# An antibody Fv against a MoaD/ThiS family protein

The starting design is an antibody Fv modelled against the strands and loops of a MoaD/ThiS family protein from Sphingomonadaceae. Every structure and binding outcome here is computed, not measured.

Target: MTEVQIELCGRLADQLGRQISAVVPDRGLAVEGLLATLSTTFPPLEVPIASGRIKVCVNDEIVSQDYVVQPQDEVALFPPVSGG

Starting design: VH: QVQLVQSGGEVKKPGASVKVSCKASGYTFTDHRISWVRQAPGQGLEWMGWINPNRGNTNYEQKFQGRVTMTTDTSTGTAYMELRSLTSDDTAVYYCARAAAFEGYDFINRTMDVWGQGTTVTVSS VL: DIQLTQSPDSLAVSLGERATINCKSSQSLYQSDIGKNLLAWYQQKPGQPPKLLIYWASTRFSGVPDRFSGSGSGTDFTLTISSLQAEDVAVYYCQQGLRSSKTFGGGTKVDIK

Predicted structure:
């Protein structure tokens, strides 16, 4: 288990600061599982995650919910860009 | 203003290593990732990887996995790229480049907005 | 991996005339979550490092003259220099930002005719 820092962008940073953390197994954790953990850990994220309005960027690539995050990855969360 | 100043050129023999430095100034060093890009003589640009100075985490292009190490010294604002087991195919100009900072939604436009002057590495027997 | 193919390899254009450079991607660069094409253009003058010109296919970077414009979507992109200046003699590269591993096109050399 490794603690991974997660960068927050846009309005998410206004509510929670620029960085939060989550624990990721050494084998990795799917984005869906990561988002579920964050939803329970950080109340301001619950509604945005449940509504599908949080997008996940891993190492500069926007990824789907089945992407497996590794402990060494750089993870950022953002709300949809205008119109999204 | 914002500058990236690189160490001087080097001549190396096959099998040696090279470590190139890139000193940043004019901005908050830990706010931007540093990418390394090389250009062989008469050739195009080849992305090698990046380092995030904030945590020291890296992302290397698969071709360089196991041969490259990128580091930073945040007290001096300096990035380093070490390439090991050099061959003549590694002869190139090596650039450091700053990734664009994110405010709002620019985080997915991770282009390289400021470049160092380049460091020529020549690998010859 | 995403391959970028630029055309032509070189072109010569008279001062004040239009230069057109094409970049073709092996995969779509459109990112539906943000509604942008993740394609950038760089200029590299002889003996100098590259400079960013365009990002998101069509957005000019700060300080870039408005004679430079980018267009296109999906797999086909164009950089246009509407009135070529002497200082625009350079090699131009496209770059995809869709994947973690960044790739560049092979470059297009622009000269004065």
């Amino acid at each position: 288990m490794t603690e991974v820092q997660i960068e927050l962008c846009g309005r998410l940073a206004d509510q929670l600061g620029r960085q939060i953390s989550a624990v990721v197994p050494d084998r990795g954790l799917a984005v869906e599982g990561l988002l579920a953990t964050l939803s329970t850990t950080f109340p301001p994220l619950e509604v945005p995650i449940a509504s599908g309005r949080i997008k996940v960027c891993v190492n500069d690539e926007i990824v789907s919910q089945d992407y497996v995050v590794q402990p060494q990855d750089e993870v950022a969360l953002f709300p949809p860009v205008s119109g999204g | 203003q914002v500058q990236l100043v690189q160490s001087g050129g080097e001549v190396k023999k096959p099998g040696a290593s090279v470590k190139v430095s890139c000193k940043a100034s004019g901005y908050t060093f830990t706010d931007h990732r540093i990418s390394w890009v090389r250009q062989a003589p008469g050739q195009g640009l080849e992305w090698m990887g990046w380092i995030n100075p904030n945590r020291g985490n890296t992302n290397y292009e698969q071709k360089f996995q196991g041969r490259v190490t990128m580091t930073t010294d945040t007290s001096t604002g300096t990035a380093y790229m070490e390439l090991r087991s050099l061959t003549s195919d590694d002869t190139a100009v090596y650039y450091c480049a700053r990734a664009a900072a994110f405010e709002g939604y620019d985080f997915i436009n991770r282009t390289m907005d400021v470049w160092g002057q380049g460091t020529t590495v020549t690998v010859s027997s | 991996d995403i391959q970028l193919t630029q055309s032509p390899d070189s072109l010569a254009v008279s001062l004040g005339e239009r230069a057109t450079i094409n970049c073709k991607s092996s995969q779509s660069l459109y990112q539906s979550d943000i509604g942008k094409n993740l394609l950038a253009w760089y200029q590299q003058k002889p003996g100098q490092p590259p400079k960013l010109l365009i990002y998101w296919a069509s957005t000019r970077f700060s300080g870039v003259p408005d004679r430079f414009s980018g267009s296109g979507s999906g797999t086909d992109f164009t950089l246009t220099i509407s009135s070529l200046q002497a200082e625009d003699v350079a090699v131009y590269y496209c770059q995809q930002g869709l994947r973690s591993s960044k790739t560049f096109g092979g470059g297009t050399k622009v000269d004065i005719k």

Binder residues are marked HC (heavy chain) or LC (light chain), and unmarked residues are the target's. Numbering is sequential along each chain.

HC Arg33, HC Arg110 and LC Arg99 form salt bridges to an acidic surface made of Glu7, Asp60, Glu61 and Glu74. Nearby, HC Phe107, HC Ile108 and LC Ile34 cover a hydrophobic patch of Cys9, Cys57, Ile62, Phe78 and Val81. Each step mutates the baseline, meaning the best design so far.

## The hydrophobic patch and its surroundings

Step 1 combines HC Trp50Leu, HC Asn57Asp and HC Asn59Thr in CDR-H2 with HC Phe107Pro in CDR-H3. The variant is predicted to associate far less readily than the baseline. HC Trp50 normally rests on Asn59 and Glu74, and HC Phe107 on Cys9, Cys57 and Phe78. Losing both aromatic side chains may cost packing, but there is no reliable pose to check.

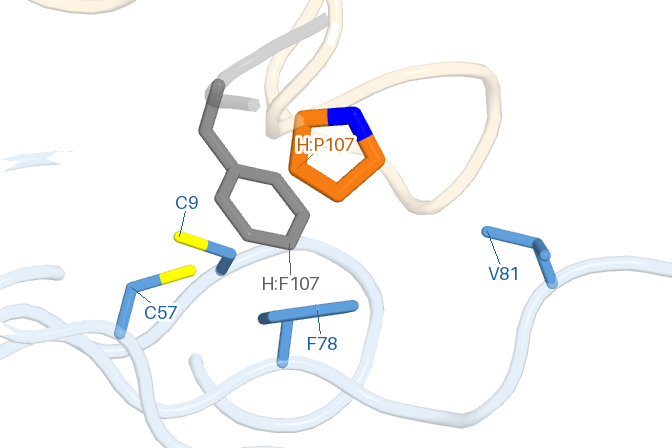
HC Phe107Pro beside Cys9, Cys57, Phe78 and Val81, with the old side chain gray, the new one orange and target residues blue. Each close-up shows one of several predicted models, with close polar atoms joined by dashes; the text counts only contacts that most of the models share.

Step 2 makes HC Arg33Asn, HC Phe107Pro, LC Ile34Asn and LC Leu98Ala, and the modelled complex forms far less readily. No clear pose emerges. Plausibly, the variant thins the hydrophobic cover while losing the CDR-H1 charge that pairs with Asp60 and Glu74.

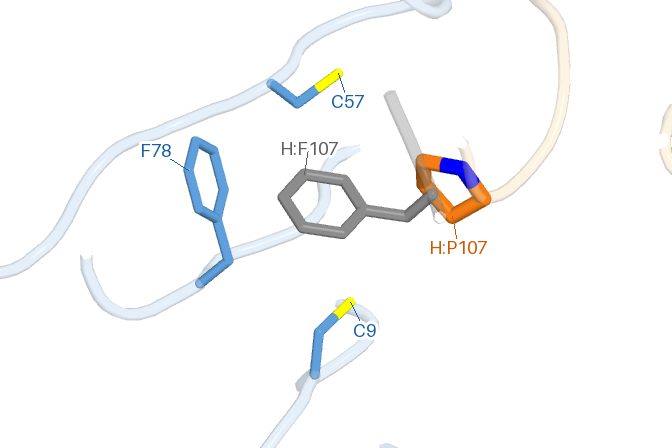
HC Phe107Pro laid onto the baseline pose, near Cys9, Cys57 and Phe78.

Step 3 tries HC Asn59Glu, LC Ile34Val and LC Lys102Arg, and the prediction suggests much poorer binding. The pose is uncertain. Glutamate may be repelled by the acids around the target's Asn59, and the shorter valine in CDR-L1 may reach Phe78 and Val81 less well.

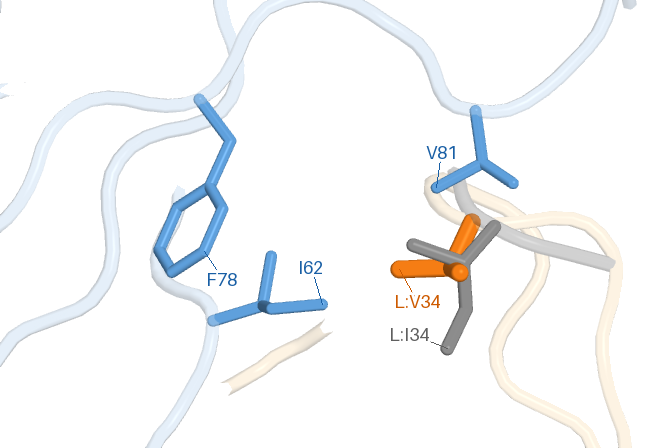
LC Ile34Val beside Ile62, Phe78 and Val81.

## CDR-H3 and CDR-L1

Step 4 is HC Ala101Leu alone, and its predicted binding surpasses the baseline's. Neither side chain holds a steady target contact, so the effect is probably indirect, perhaps through the shape of CDR-H3. LC Asp33 gains a backbone-to-backbone hydrogen bond with Val81, while HC Tyr105 and LC Ile34 stop packing there and HC Asp106 approaches the like-charged Glu7. The mutation is kept.

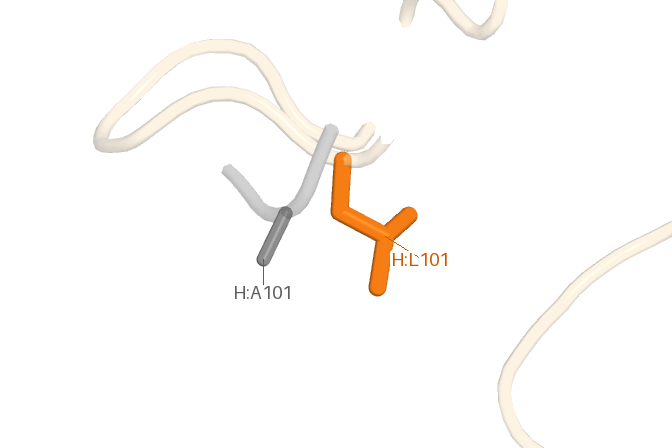
HC Ala101Leu, with no target residue close enough to draw.

Step 5, HC Asn109Arg, gives a variant expected to associate about as readily as the baseline. Asparagine's backbone hydrogen bond to Asp60 goes, and arginine finds no steady partner. Meanwhile HC Tyr105 meets Phe78 and HC Asp106 leaves Glu7, which may compensate. The baseline stays.

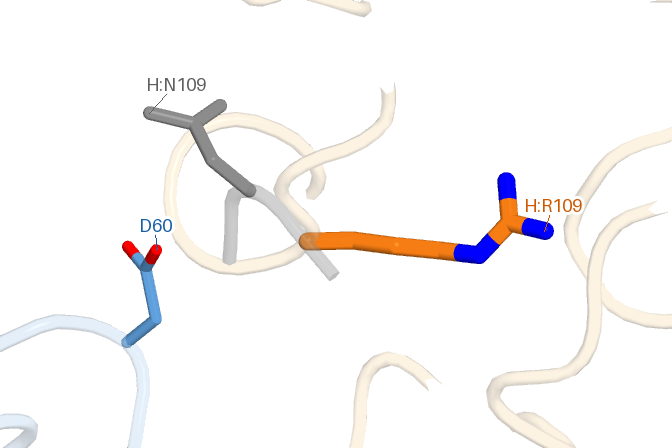
HC Asn109Arg beside Asp60.

Step 6 brings HC Ala100Thr, HC Ile108Pro, HC Thr111His and LC Ile34Phe, and the computed complex forms more readily. The pose shifts. HC Ile108 by now only grazes Cys57 and Asp60, whereas proline sits against Cys57, Ile62 and Phe78. LC Phe34 extends isoleucine's Phe78 contact to Lys55, Ile62 and Val81. HC Phe102 also reaches Glu7 and Phe78, as HC Phe107 leaves the cysteines.

Better coverage of the patch is a likely explanation, though the threonine and histidine, which lack steady contacts, could act indirectly. All four mutations carry forward.

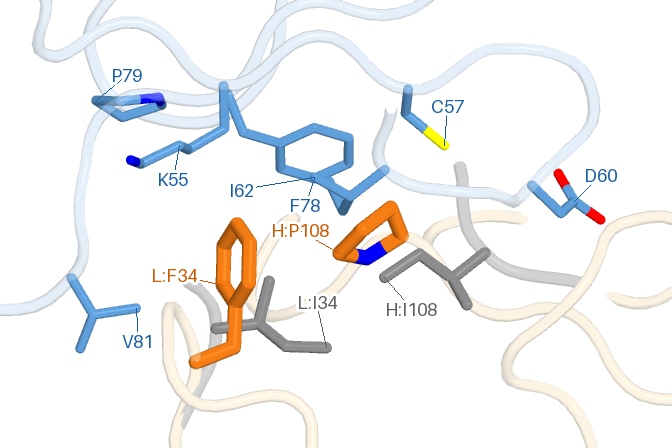
LC Ile34Phe and HC Ile108Pro among Lys55, Cys57, Ile62, Phe78 and Val81.

Step 7 makes HC Arg33Lys, HC Phe102Leu and LC Phe34Ile, and modelling suggests poorer binding. In a shifted pose, lysine keeps both salt bridges. Leucine, however, loses the ring's contacts with Glu7, Cys9 and Phe78, and isoleucine retains only Ile62. Lost packing seems a likelier cause than charge.

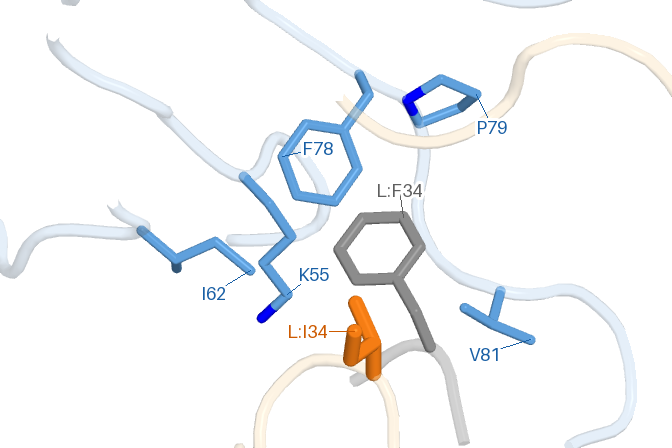
LC Phe34Ile near Lys55, Ile62, Phe78 and Val81.

## CDR-H2 and the Glu74 loop

Step 8 joins HC Asn52Ser and HC Arg55Tyr with LC Ser100Leu, and predicted binding trails the baseline's badly. In the baseline, HC Asn52 hydrogen-bonds to Glu74, and HC Arg55 to the backbone of Pro71 and Asp73. Serine and tyrosine may not reproduce those bonds, although the variant cannot be placed reliably.

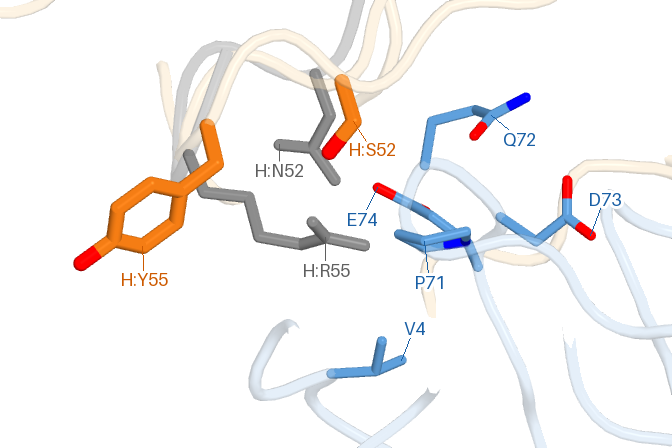
HC Arg55Tyr and HC Asn52Ser laid onto the baseline pose, near Pro71, Asp73 and Glu74.

Step 9, with HC Asn52Tyr, LC Arg99Val and LC Lys102Thr, is predicted to associate far less readily. Its pose is unresolved. Tyrosine may crowd Glu74, and CDR-L3 gives up two positive charges near Asp60 and Glu61.

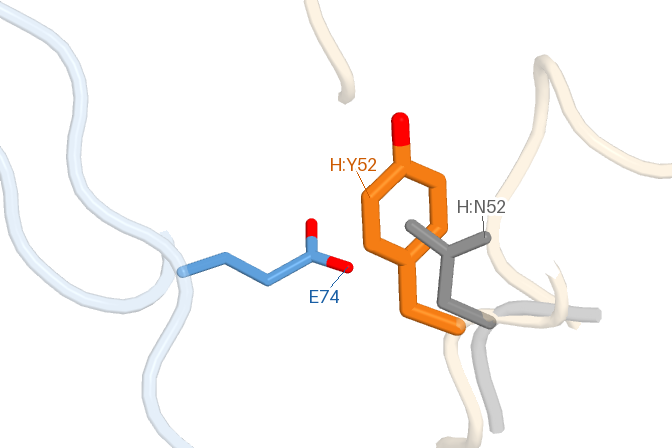
HC Asn52Tyr laid onto the baseline pose, beside Glu74.

In step 10, upon HC Asn52Trp, HC Arg55Asn and LC Phe34Leu, the modelled complex forms far less readily. With no dependable pose, the reasons are inferred: tryptophan is bulky for the space beside Glu74, asparagine lacks arginine's reach, and leucine offers the patch less surface.

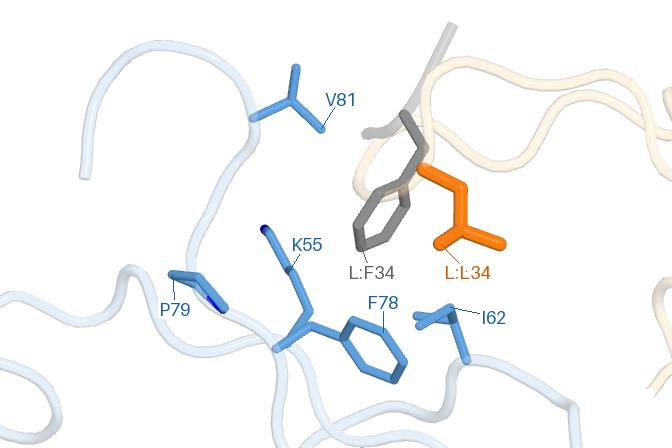
LC Phe34Leu laid onto the baseline pose, near Lys55, Ile62, Phe78 and Val81.

## CDR-H3 between Glu7 and Asp60

Step 11 combines HC Arg55Asp, HC Phe102Ile, HC Tyr105Gly and LC Ser100Asn, and the calculation suggests much poorer binding. No trustworthy pose results. Glycine removes a side chain that lies against Cys9, Gly10 and Arg18 and hydrogen-bonds to that arginine, while aspartate may be repelled by Asp73 and Glu74.

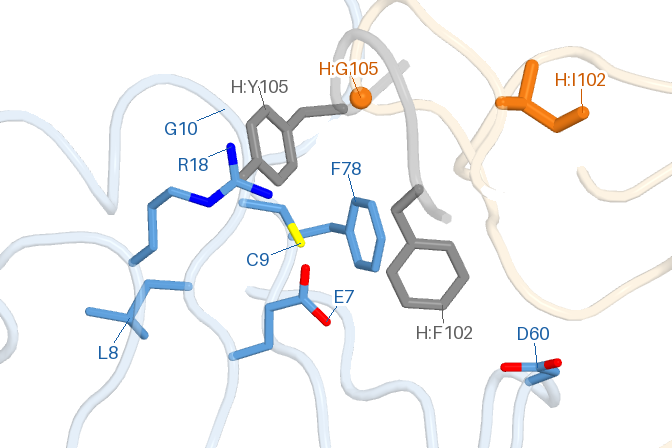
HC Phe102Ile and HC Tyr105Gly laid onto the baseline pose, near Glu7, Cys9, Gly10, Arg18 and Phe78.

Step 12 makes HC Asn57Ser, HC Phe102Tyr, HC Tyr105Phe and HC Arg110Phe, and expected binding falls far behind the baseline's. HC Phe110 touches Cys57 and Asp60 but cannot replace arginine's salt bridges to Glu7 and Asp60. Hydrogen bonds from HC Asn57 to Gln72 and from HC Tyr105 to Arg18 also go. New polar contacts, including one from HC Tyr102 to Glu7, apparently do not make up the loss.

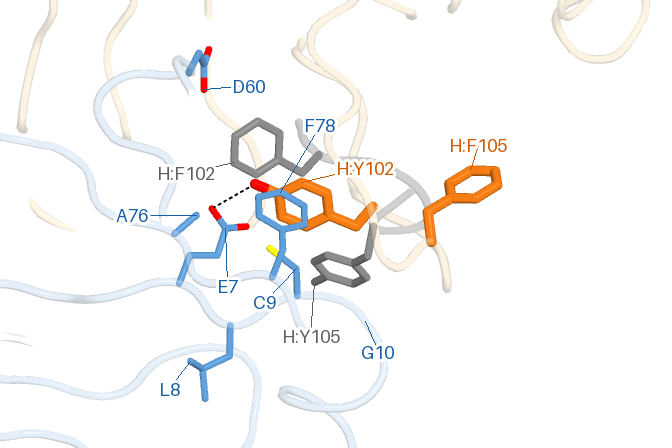
HC Phe102Tyr and HC Tyr105Phe near Glu7, Cys9, Gly10 and Phe78.

Step 13 combines HC Phe102Ile, HC Asn109Arg and LC Gly97Leu, giving a variant predicted to associate more readily. The pose shifts, and neither the isoleucine nor the CDR-L3 leucine contacts the target steadily. HC Arg109 now lies against Asp60 and hydrogen-bonds to its backbone, as HC Arg110 releases that residue. HC Tyr105 gains a backbone bond with Gly10, HC Phe107 meets Val81, and HC Pro108 trades Ile62 for Cys9.

The same arginine makes little difference in step 5, so any benefit from it probably depends on its surroundings. All three mutations enter the baseline.

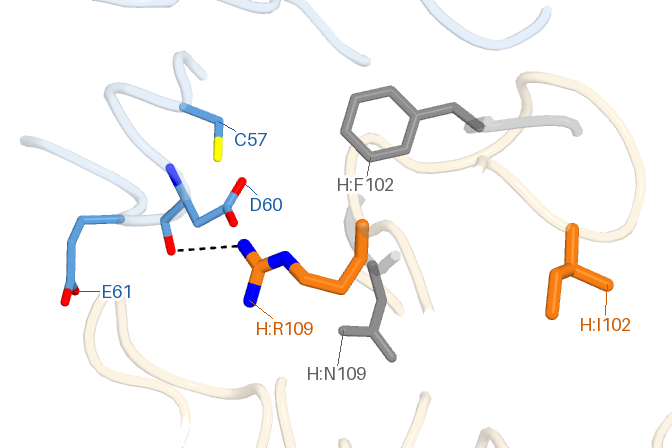
HC Phe102Ile and HC Asn109Arg near Cys57, Asp60 and Glu61, with the old binder laid onto the new pose.

## CDR-L3 and Glu61

In step 14, upon LC Arg99Lys alone, the computed complex forms less readily. Both side chains are positive and rest on Glu61. Elsewhere, HC Pro108 loses Cys57 while packing on Asn59 increases. The contacts do not clearly explain this result.

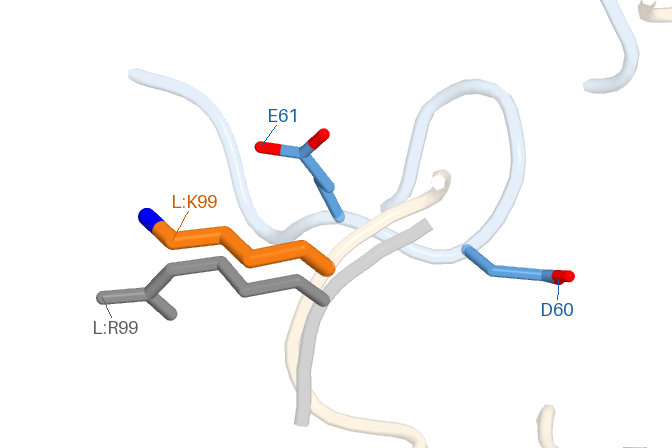
LC Arg99Lys beside Asp60 and Glu61.

Step 15 tries HC Tyr105Phe, LC Phe34Tyr, LC Gly35Ser and LC Arg99Thr, and the prediction suggests far poorer binding. Both aromatic positions keep their contacts, and serine only brushes Ser82. Threonine is uncharged and scarcely reaches Glu61, HC Arg55 loses its Pro71 bond, and LC Asp33 leaves Pro80. These changes may contribute, but hardly explain so large a drop.

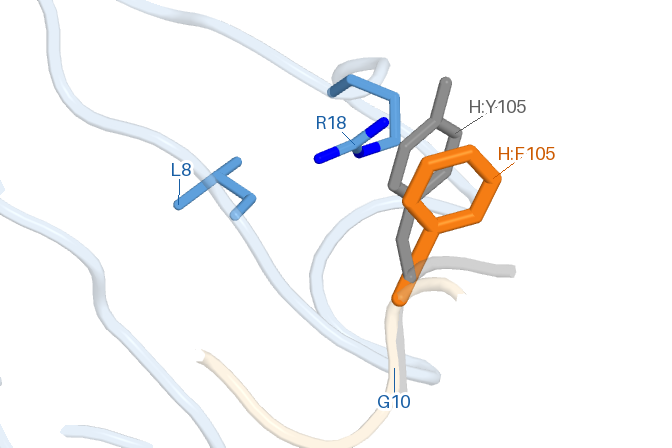
HC Tyr105Phe near Leu8, Gly10 and Arg18.

Step 16 makes HC Asn52Lys, LC Leu98Ile and LC Ser100Arg, and modelled binding trails the baseline's. The two LC positions keep their contacts. Lysine gains a salt bridge with Glu74, but HC Arg55 swaps its bonds to Pro71 and Asp73 for the backbone of Glu3. The added charge may disturb that neighboring arginine. The baseline stays.

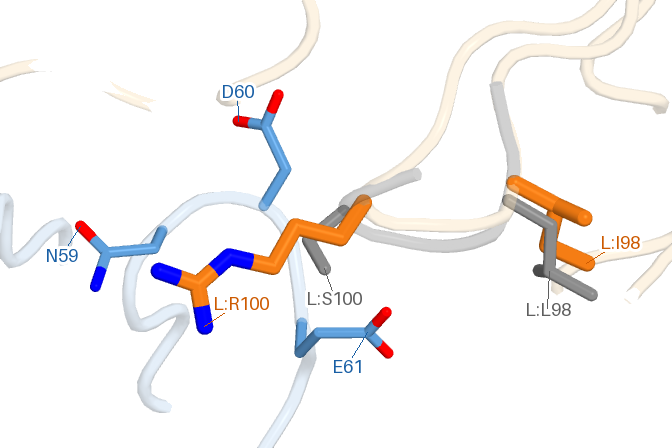
LC Ser100Arg and LC Leu98Ile near Asn59, Asp60 and Glu61.

## The whole interface

The best design comes from step 13 and also carries the mutations of steps 4 and 6. It has a confidently modelled interface and is predicted to bind far better than the start.

Final design: VH: QVQLVQSGGEVKKPGASVKVSCKASGYTFTDHRISWVRQAPGQGLEWMGWINPNRGNTNYEQKFQGRVTMTTDTSTGTAYMELRSLTSDDTAVYYCARATLIEGYDFPRRHMDVWGQGTTVTVSS VL: DIQLTQSPDSLAVSLGERATINCKSSQSLYQSDFGKNLLAWYQQKPGQPPKLLIYWASTRFSGVPDRFSGSGSGTDFTLTISSLQAEDVAVYYCQQLLRSSKTFGGGTKVDIK

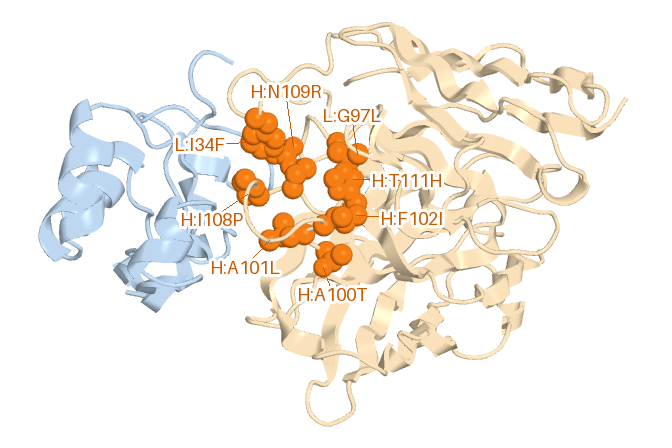
The final complex, with the target pale blue, the binder pale orange and side chains that differ from the start as orange spheres.

The predictions favor nonpolar rings over the hydrophobic patch: HC Pro108 on Cys9, Cys57, Ala76 and Phe78, LC Phe34 on Ile62 and Phe78, and HC Phe107 on Val81. At its edges, HC Tyr105 and LC Asp33 make backbone hydrogen bonds, and the aspartate also pairs with Lys55. Leucine is preferred to alanine at HC 101, even without a steady contact.

Against the acidic surface, they favor positive side chains: HC Arg33, HC Arg109, HC Arg110, LC Lys102 and LC Arg99, where even lysine does worse. Around Glu74, they favor HC Trp50 for packing, with the small amides HC Asn52 and HC Asn57 and the long HC Arg55 as hydrogen-bond donors.

They disfavor replacing HC Asn52 or HC Arg55, shrinking LC Phe34, putting proline at HC 107, and adding acids or removing positive charges opposite the acidic surface. These warnings come from combined mutations, so each position's share remains an inference.